Mutations in a nanobody designed against the protease Prp

The target is the ribosomal processing cysteine protease Prp from Sporolactobacillaceae.

Target sequence: MIQVQVKRTHERELQTVTITGHAEAGPYGYDLICAGVSAVTFGAVNAVEELCGVALDIEQSEDGGYLSCSIPESIQNNSREQVTLLLEGMLSSLRTIEASYSEHIQVNDRQGGGKRA

Starting nanobody, numbered sequentially rather than by an antibody scheme: QVQLVESGGGVVQPGRSLRLSCAASGSTDSIDRMGWYRQAPGKQRELVASIFIRSGRTNYADSVKGRFTISRDNSKNTMYLQMNSLKPEDTAVYYCYARTYDFRPGAFARMYNYWGQGTQVTVSS

Predicted starting complex, target first:
């Protein structure tokens, strides 16, 4: 199962998205859920850098079972809003996948839903 | 795999110009973007400029906007950084970089970054 963990600041600003695990929705190299998650995730990482001129802080494992994307603390407020919008769009896309494939991917964003009924 | 070789660094006076070159070889068709980072003594490596191969879009650090221009010669797999109006603050080792993606591994695609060995730029009177 793929786990998507969302970390936010005390003010609930998006800070880090961490993606771990494997979807196990097909043979190695033919897993369509992994392919979809990879396309959504790296598409958003690329869009942030290309459109906003901001390099995200990226950590990866050698075996491909771990990816962490963080908004750099040196970012200016206007750039942060644009970067946040693209990354929230990424999370929206991942939740769309989760809605159809809940056995293969889970999005955990505990602080994002706490206060605003 | 991608190999990157920089050239064009040197010692210049403030207000002068330099042009850096980066020649790419190997699996160059997979390159998604190229660019330049720099690292001054005692500081973190910072992005200077980048160029996205397919869109041609360019990005610059605020400290170099209007002075530096990144470009690429598609026929030679060579990227350039034209550095005008150089300041002492531009003194650093400049690294060419390239990024590729591999979508074949089991869980997530892999992002690969490749770096040149660096070329020294020194701006002093």
């Amino acid at each position: 199962m793929i786990q998507v963990q969302v970390k936010r600041t005390h003010e609930r600003e998006l800070q880090t998205v961490t993606i771990t695990g494997h979807a196990e929705a097909g043979p190695y190299g033919y897993d369509l859920i992994c392919a979809g998650v990879s396309a959504v995730t790296f598409g958003a990482v690329n869009a942030v850098e290309e459109l906003c001129g901001v390099a995200l802080d990226i950590e990866q494992s050698e075996d491909g079972g771990y990816l962490s994307c963080s908004i750099p603390e040196s970012i200016q407020n206007n750039s942060r809003e644009q970067v946040t919008l693209l990354l929230e769009g990424m999370l929206s896309s991942l939740r769309t996948i989760e809605a159809s494939y809940s056995e293969h991917i889970q999005v955990n964003d505990r602080q994002g839903g706490g206060k605003r009924a | 795999q991608v190999q990157l070789v920089e050239s064009g660094g040197g010692v210049v006076q403030p207000g002068r110009s330099l042009r850096l070159s980066c020649a790419a070889s190997g699996s160059t068709d997979s390159i998604d973007r190229m660019g330049w980072y720099r690292q001054a003594p005692g500081k973190q490596r910072e992005l200077v400029a980048s160029i996205f191969i397919r869109s041609g879009r360019t990005n610059y650090a605020d400290s170099v906007k209007g002075r530096f221009t990144i470009s690429r010669d598609n026929s030679k797999n060579t990227m350039y950084l034209q550095m005008n109006s150089l300041k002492p603050e531009d003194t650093a080792v400049y690294y060419c970089y390239a990024r590729t993606y591999d979508f074949r591994p089991g869980a997530f695609a892999r992002m690969y970054n490749y770096w040149g060995q660096g070329t020294q730029v020194t701006v002093s009177s």

All structures and outcomes here are computed predictions, and none has been tested experimentally.

The first step combines p.Asp32Arg, p.Ser50Thr, p.Ser55Gly and p.Arg57Tyr in the starting nanobody, which serves as the template. Asp32 grazes target Asn46, Ser50 has no stable contact, and Ser55 and Arg57 hydrogen-bond to target Glu50, with Arg57 also lying against Leu51. The variant is predicted to bind worse and cannot be placed reliably on the target. Losing the donors to Glu50 may contribute, but no mutation can be singled out.

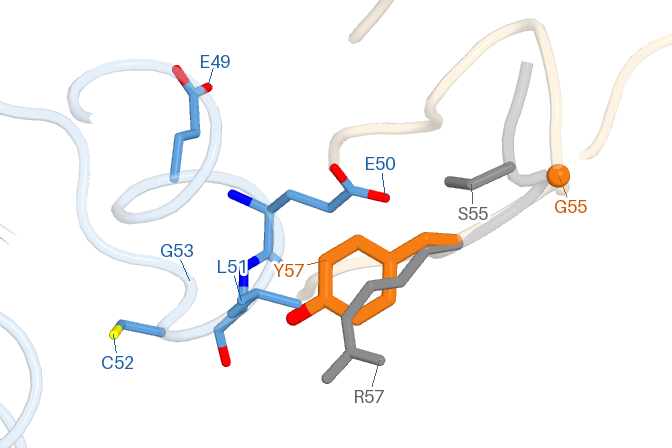
Binder p.Arg57Tyr and p.Ser55Gly, overlaid on the template's pose near target Glu49, Glu50 and Leu51, with old side chains gray, new ones orange and target residues blue. Throughout, dashed lines are the polar contacts of just the one model drawn; only those that persist from model to model count as bonds in the text.

Step 2 introduces p.Phe52Tyr in CDR2 and p.Phe103Ile, p.Pro105Ser and p.Arg110Ile in CDR3. On the target, Phe52 rests against Glu49 and Glu50, Phe103 meets Ser38, Pro105 brushes Tyr28, and Arg110 hydrogen-bonds to the Glu62 backbone. Together the mutations are predicted to diminish binding sharply. Again no dependable pose emerges, leaving the cause unresolved.

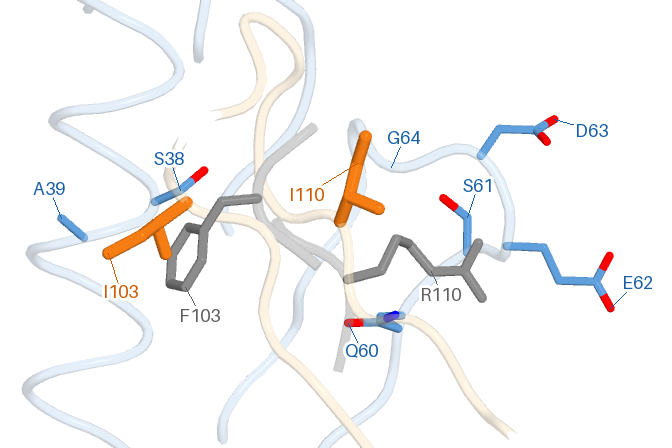
Binder p.Arg110Ile and p.Phe103Ile near target Ser38, Ala39 and Glu62.

Step 3 makes p.Phe108Leu, at a CDR3 residue that contacts target Ile19 and Val37. This is predicted to boost binding, and the variant becomes the template. Leu108 keeps the Val37 contact, while binder Phe103 now reaches target Ala39. A smaller hydrophobic side chain may let the loop settle more comfortably against this helix.

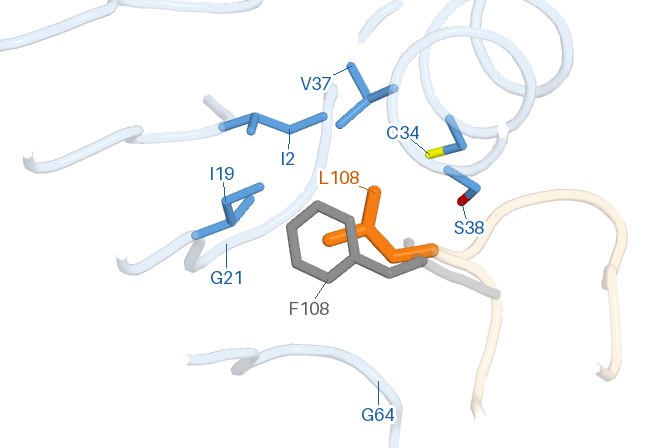
Binder p.Phe108Leu beside target Ile19 and Val37.

Step 4 pairs p.Asn59Arg with p.Arg110Ile. Asn59 in CDR2 hydrogen-bonds to the backbone of target Glu49 and Glu50, and Arg110 lies against target Gln60 and Glu62. The pair is predicted to bind better, so both enter the template. Arg59 bonds to the backbone of target Glu50 and Leu51, Ile110 contacts target Gln60, Asp63 and Gly64, and binder Arg104 gains a bond to the Asp63 backbone. Arginine plausibly suits the acidic helix end, and isoleucine may fit the loop more closely, but their contributions cannot be separated.

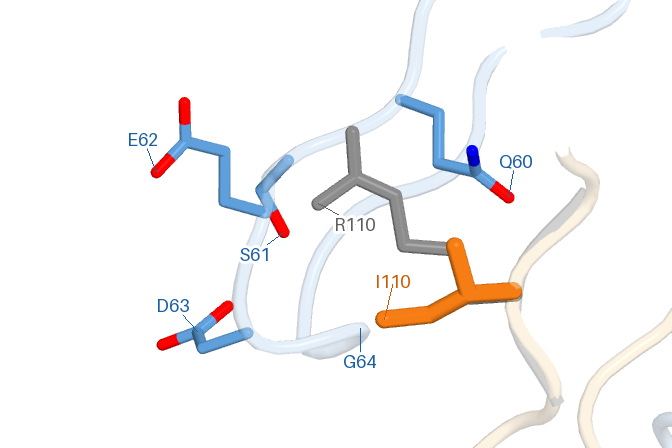
Binder p.Arg110Ile beside the target stretch from Gln60 to Gly64.

In step 5, p.Arg57Leu replaces a CDR2 residue that now forms a salt bridge with target Glu50. Predicted binding is diminished. Leucine still touches Glu50 but cannot pair with its charge, a loss that apparently outweighs new CDR3 contacts with target Ala23 and Gly64.

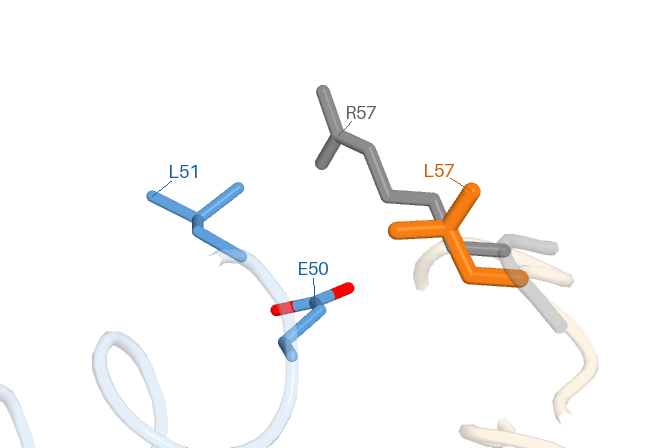
Binder p.Arg57Leu near target Glu50 and Leu51.

Step 6 combines p.Ser55Gly and p.Gly106Ala. Ser55 hydrogen-bonds to target Glu50, and the Gly106 backbone to target Asp31. The variant is predicted to bind far worse. Gly55 loses contact, Ala106 bonds to the target Ala23 backbone instead, and the salt bridge from binder Arg57 disappears. Either a weakened grip on Glu50 or a less flexible CDR3 could be responsible.

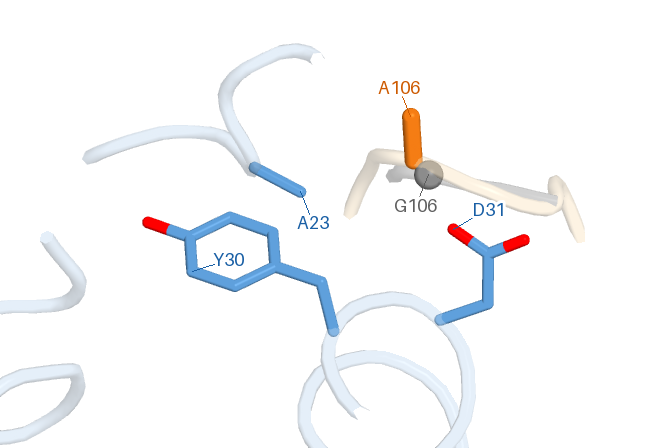
Binder p.Gly106Ala near target Ala23, Tyr30 and Asp31.

Step 7 tests p.Tyr97Leu at the base of CDR3, where the tyrosine has no lasting target contact. Predicted binding is essentially unchanged, and the template stays. Leucine also makes no stable contact, which probably explains the tolerance.

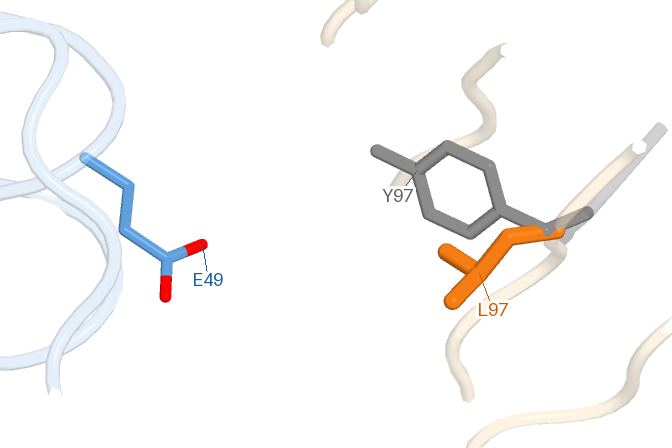
Binder p.Tyr97Leu, shown with target Glu49.

Step 8 applies p.Leu108Phe, reversing the earlier mutation at the residue that contacts target Val37. The reversal is predicted to diminish binding, even though phenylalanine touches target Ile2, Gly21, Cys34, Val37 and Gly64. Broader contact need not mean a better fit, and the ring may crowd this site.

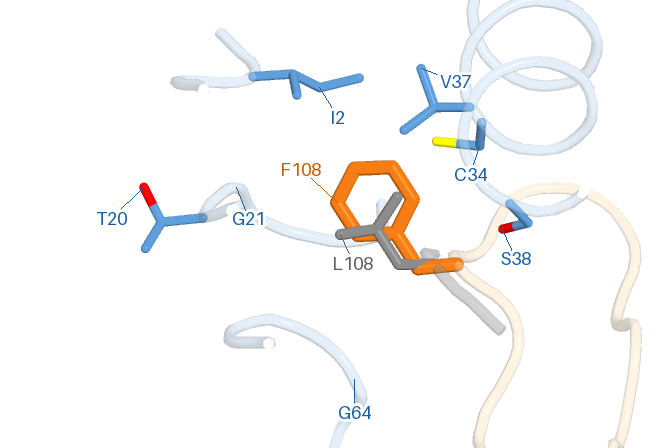
Binder p.Leu108Phe among target Ile2, Gly21, Cys34, Val37 and Gly64.

In step 9, p.Ala107Gln lengthens a CDR3 residue that only skims target Cys34, Ser38 and Asp63. The variant is predicted to bind about as well as the template and is not retained. Gln107 gains a hydrogen bond to the target Asp63 backbone while binder Arg104 loses its own, which suggests an even exchange.

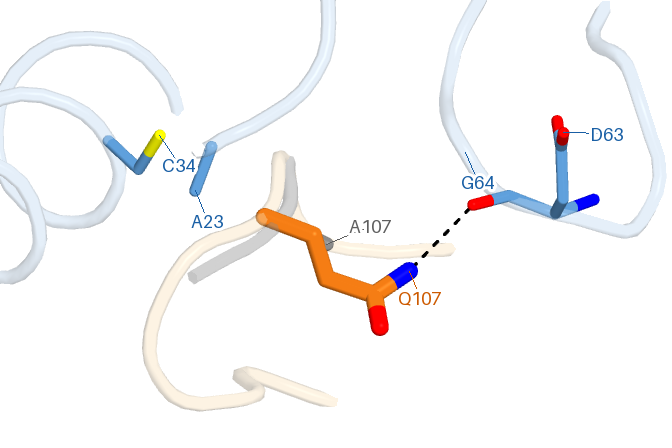
Binder p.Ala107Gln near target Ala23, Cys34 and Asp63.

Step 10 makes p.Tyr101Trp in CDR3, where the tyrosine lies against target Phe42 and Asn46 and hydrogen-bonds to the latter. Worse binding is predicted. Trp101 retains only Phe42, and although binder Arg99 picks up a bond to Asn46, binder Phe103 leaves target Ala39. The larger ring may displace the loop from the helix.

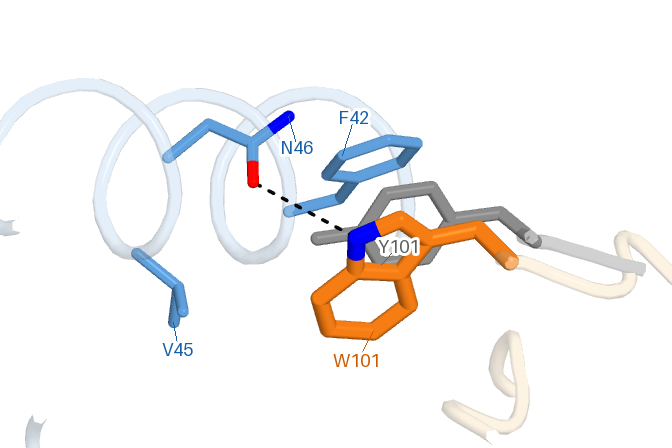
Binder p.Tyr101Trp beside target Phe42, Val45 and Asn46.

Step 11 brings together p.Asp32Asn, p.Arg54Gly, p.Tyr101Phe and p.Asn113His. Asp32 in CDR1 and Tyr101 both hydrogen-bond to target Asn46, whereas Arg54 and Asn113 have no persistent contact. The set is predicted to boost binding and forms the new template. Phe101 preserves the packing against target Phe42 and Asn46, Asn32 only grazes Asn46, and binder Arg99 takes over the hydrogen bonding. Binder Arg59 and Ala107 gain contacts with target Glu50 and Ala23, respectively. The tyrosine hydroxyl thus seems dispensable, though no single mutation can be credited.

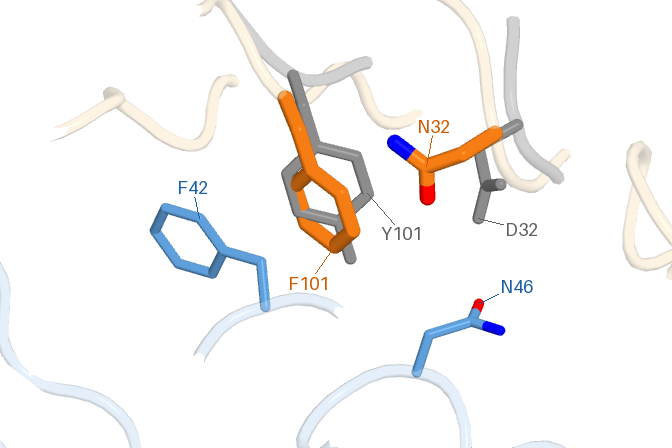
Binder p.Tyr101Phe and p.Asp32Asn near target Phe42 and Asn46.

Step 12 couples p.Phe52Leu with p.Phe101Tyr. Phe52 covers target Glu49 and Glu50, and Phe101 covers target Phe42 and Asn46. These mutations are predicted to diminish binding greatly. Tyr101 regains its bond to Asn46, but Leu52 reaches only Glu50 and the salt bridge from binder Arg57 is lost. Since earlier templates accommodated Tyr101, removing the ring at position 52 is the likelier cause, although it is not tested alone.

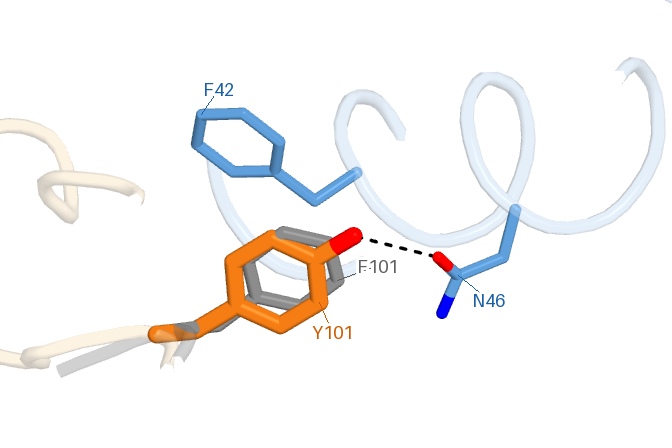
Binder p.Phe101Tyr beside target Phe42 and Asn46.

Step 13 introduces p.Arg57Tyr and p.Pro105His, replacing the salt-bridge partner of target Glu50 and a proline at the fringe of target Asp31. The variant is predicted to bind worse. Tyr57 lies against Glu50 without the charge pairing, and His105 remains peripheral. This resembles the leucine result and points to a need for positive charge at position 57, though His105 may contribute.

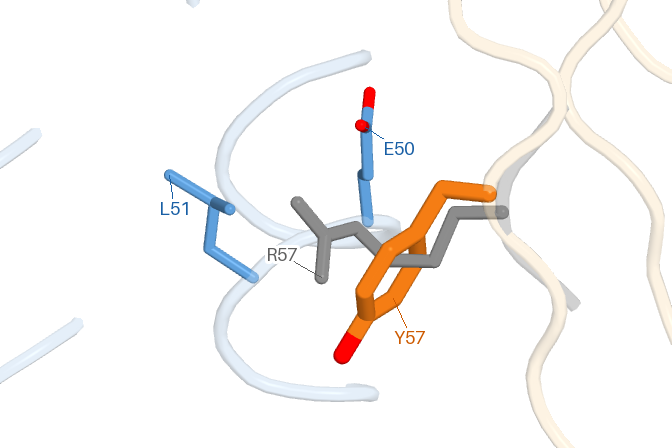
Binder p.Arg57Tyr near target Glu50 and Leu51.

Step 14 combines p.Phe103Val and p.Ala109Phe. Phe103 rests on target Ser38 and Ala39, while Ala109 touches target Phe42 and bonds through its backbone to Ser38. Predicted binding is far worse. Val103 no longer holds a contact, whereas Phe109 spreads over target Ser38, Thr41, Phe42 and Leu67, and binder Arg104 and Ala107 lose their partners. A gap at position 103, excess bulk at 109, or both may unseat the loop.

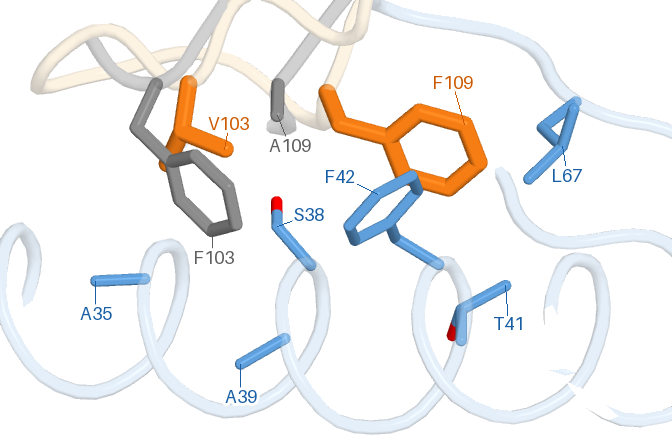
Binder p.Ala109Phe and p.Phe103Val near target Ser38, Ala39, Thr41, Phe42 and Leu67.

Step 15 makes the reversions p.Arg59Asn and p.Leu108Phe. Arg59 contacts target Glu50 and Gly53, and Leu108 contacts target Ile2 and Val37. The pair is predicted to bind much worse. Asn59 keeps only a bond to the Glu50 backbone. Phe108 adds target Ile19 and Gly64, but binder Arg104 and Ile110 both let go of target Asp63. The drop exceeds that for p.Leu108Phe alone, suggesting that Arg59 matters too, although the templates differ.

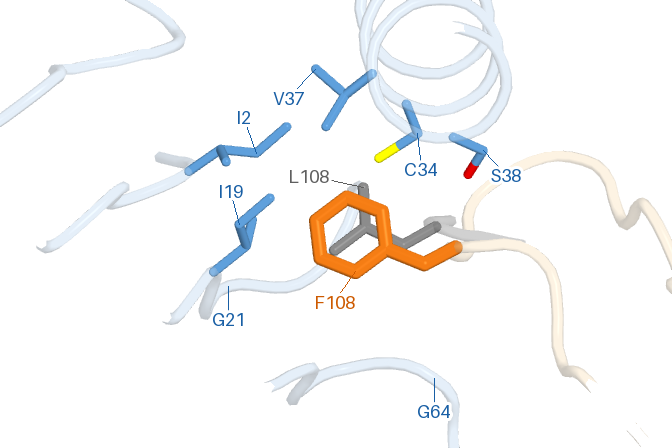
Binder p.Leu108Phe among target Ile2, Ile19, Val37 and Gly64.

The best design is the template from step 11, carrying p.Asp32Asn, p.Arg54Gly, p.Asn59Arg, p.Tyr101Phe, p.Phe108Leu, p.Arg110Ile and p.Asn113His. It is predicted to bind far better than the starting nanobody, with a confidently modelled interface.

Final sequence: QVQLVESGGGVVQPGRSLRLSCAASGSTDSINRMGWYRQAPGKQRELVASIFIGSGRTRYADSVKGRFTISRDNSKNTMYLQMNSLKPEDTAVYYCYARTFDFRPGALAIMYHYWGQGTQVTVSS

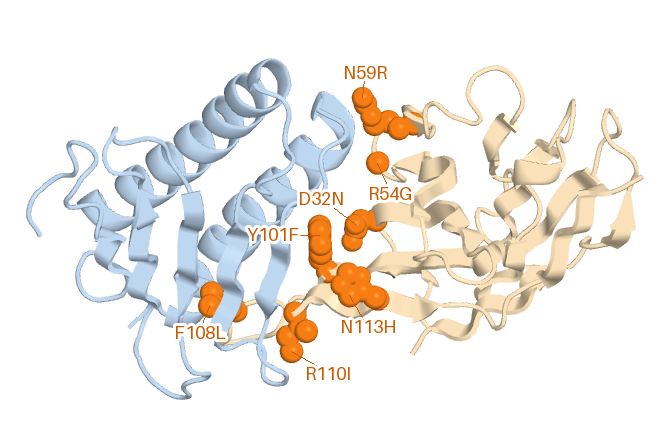
The final complex, with the target pale blue, the binder pale orange and side chains that differ from the start as orange spheres.

The predictions favor a binder that meets the acidic patch at target Glu49 and Glu50 with positive charge and hydrogen-bond donors, supplied by Arg57, Arg59, Arg99 and Ser55, alongside the ring of Phe52. Along the target helix from Val37 to Asn46, they favor hydrophobic side chains of matched size: phenylalanine at binder positions 101 and 103, leucine at 108 and alanine at 109, with Met111 also against target Phe42. Binder Ile110 and Arg104 hold the target loop around Asp63, and Gly106 supplies backbone bonds to target Glu24 and Asp31.

The clearest things to avoid, each predicted to diminish binding on its own, are uncharged leucine at binder position 57, tryptophan at 101 and phenylalanine at 108. Shrinking positions 52, 55 or 103 and enlarging 106 or 109 also look unfavorable, but that evidence comes only from combined mutations.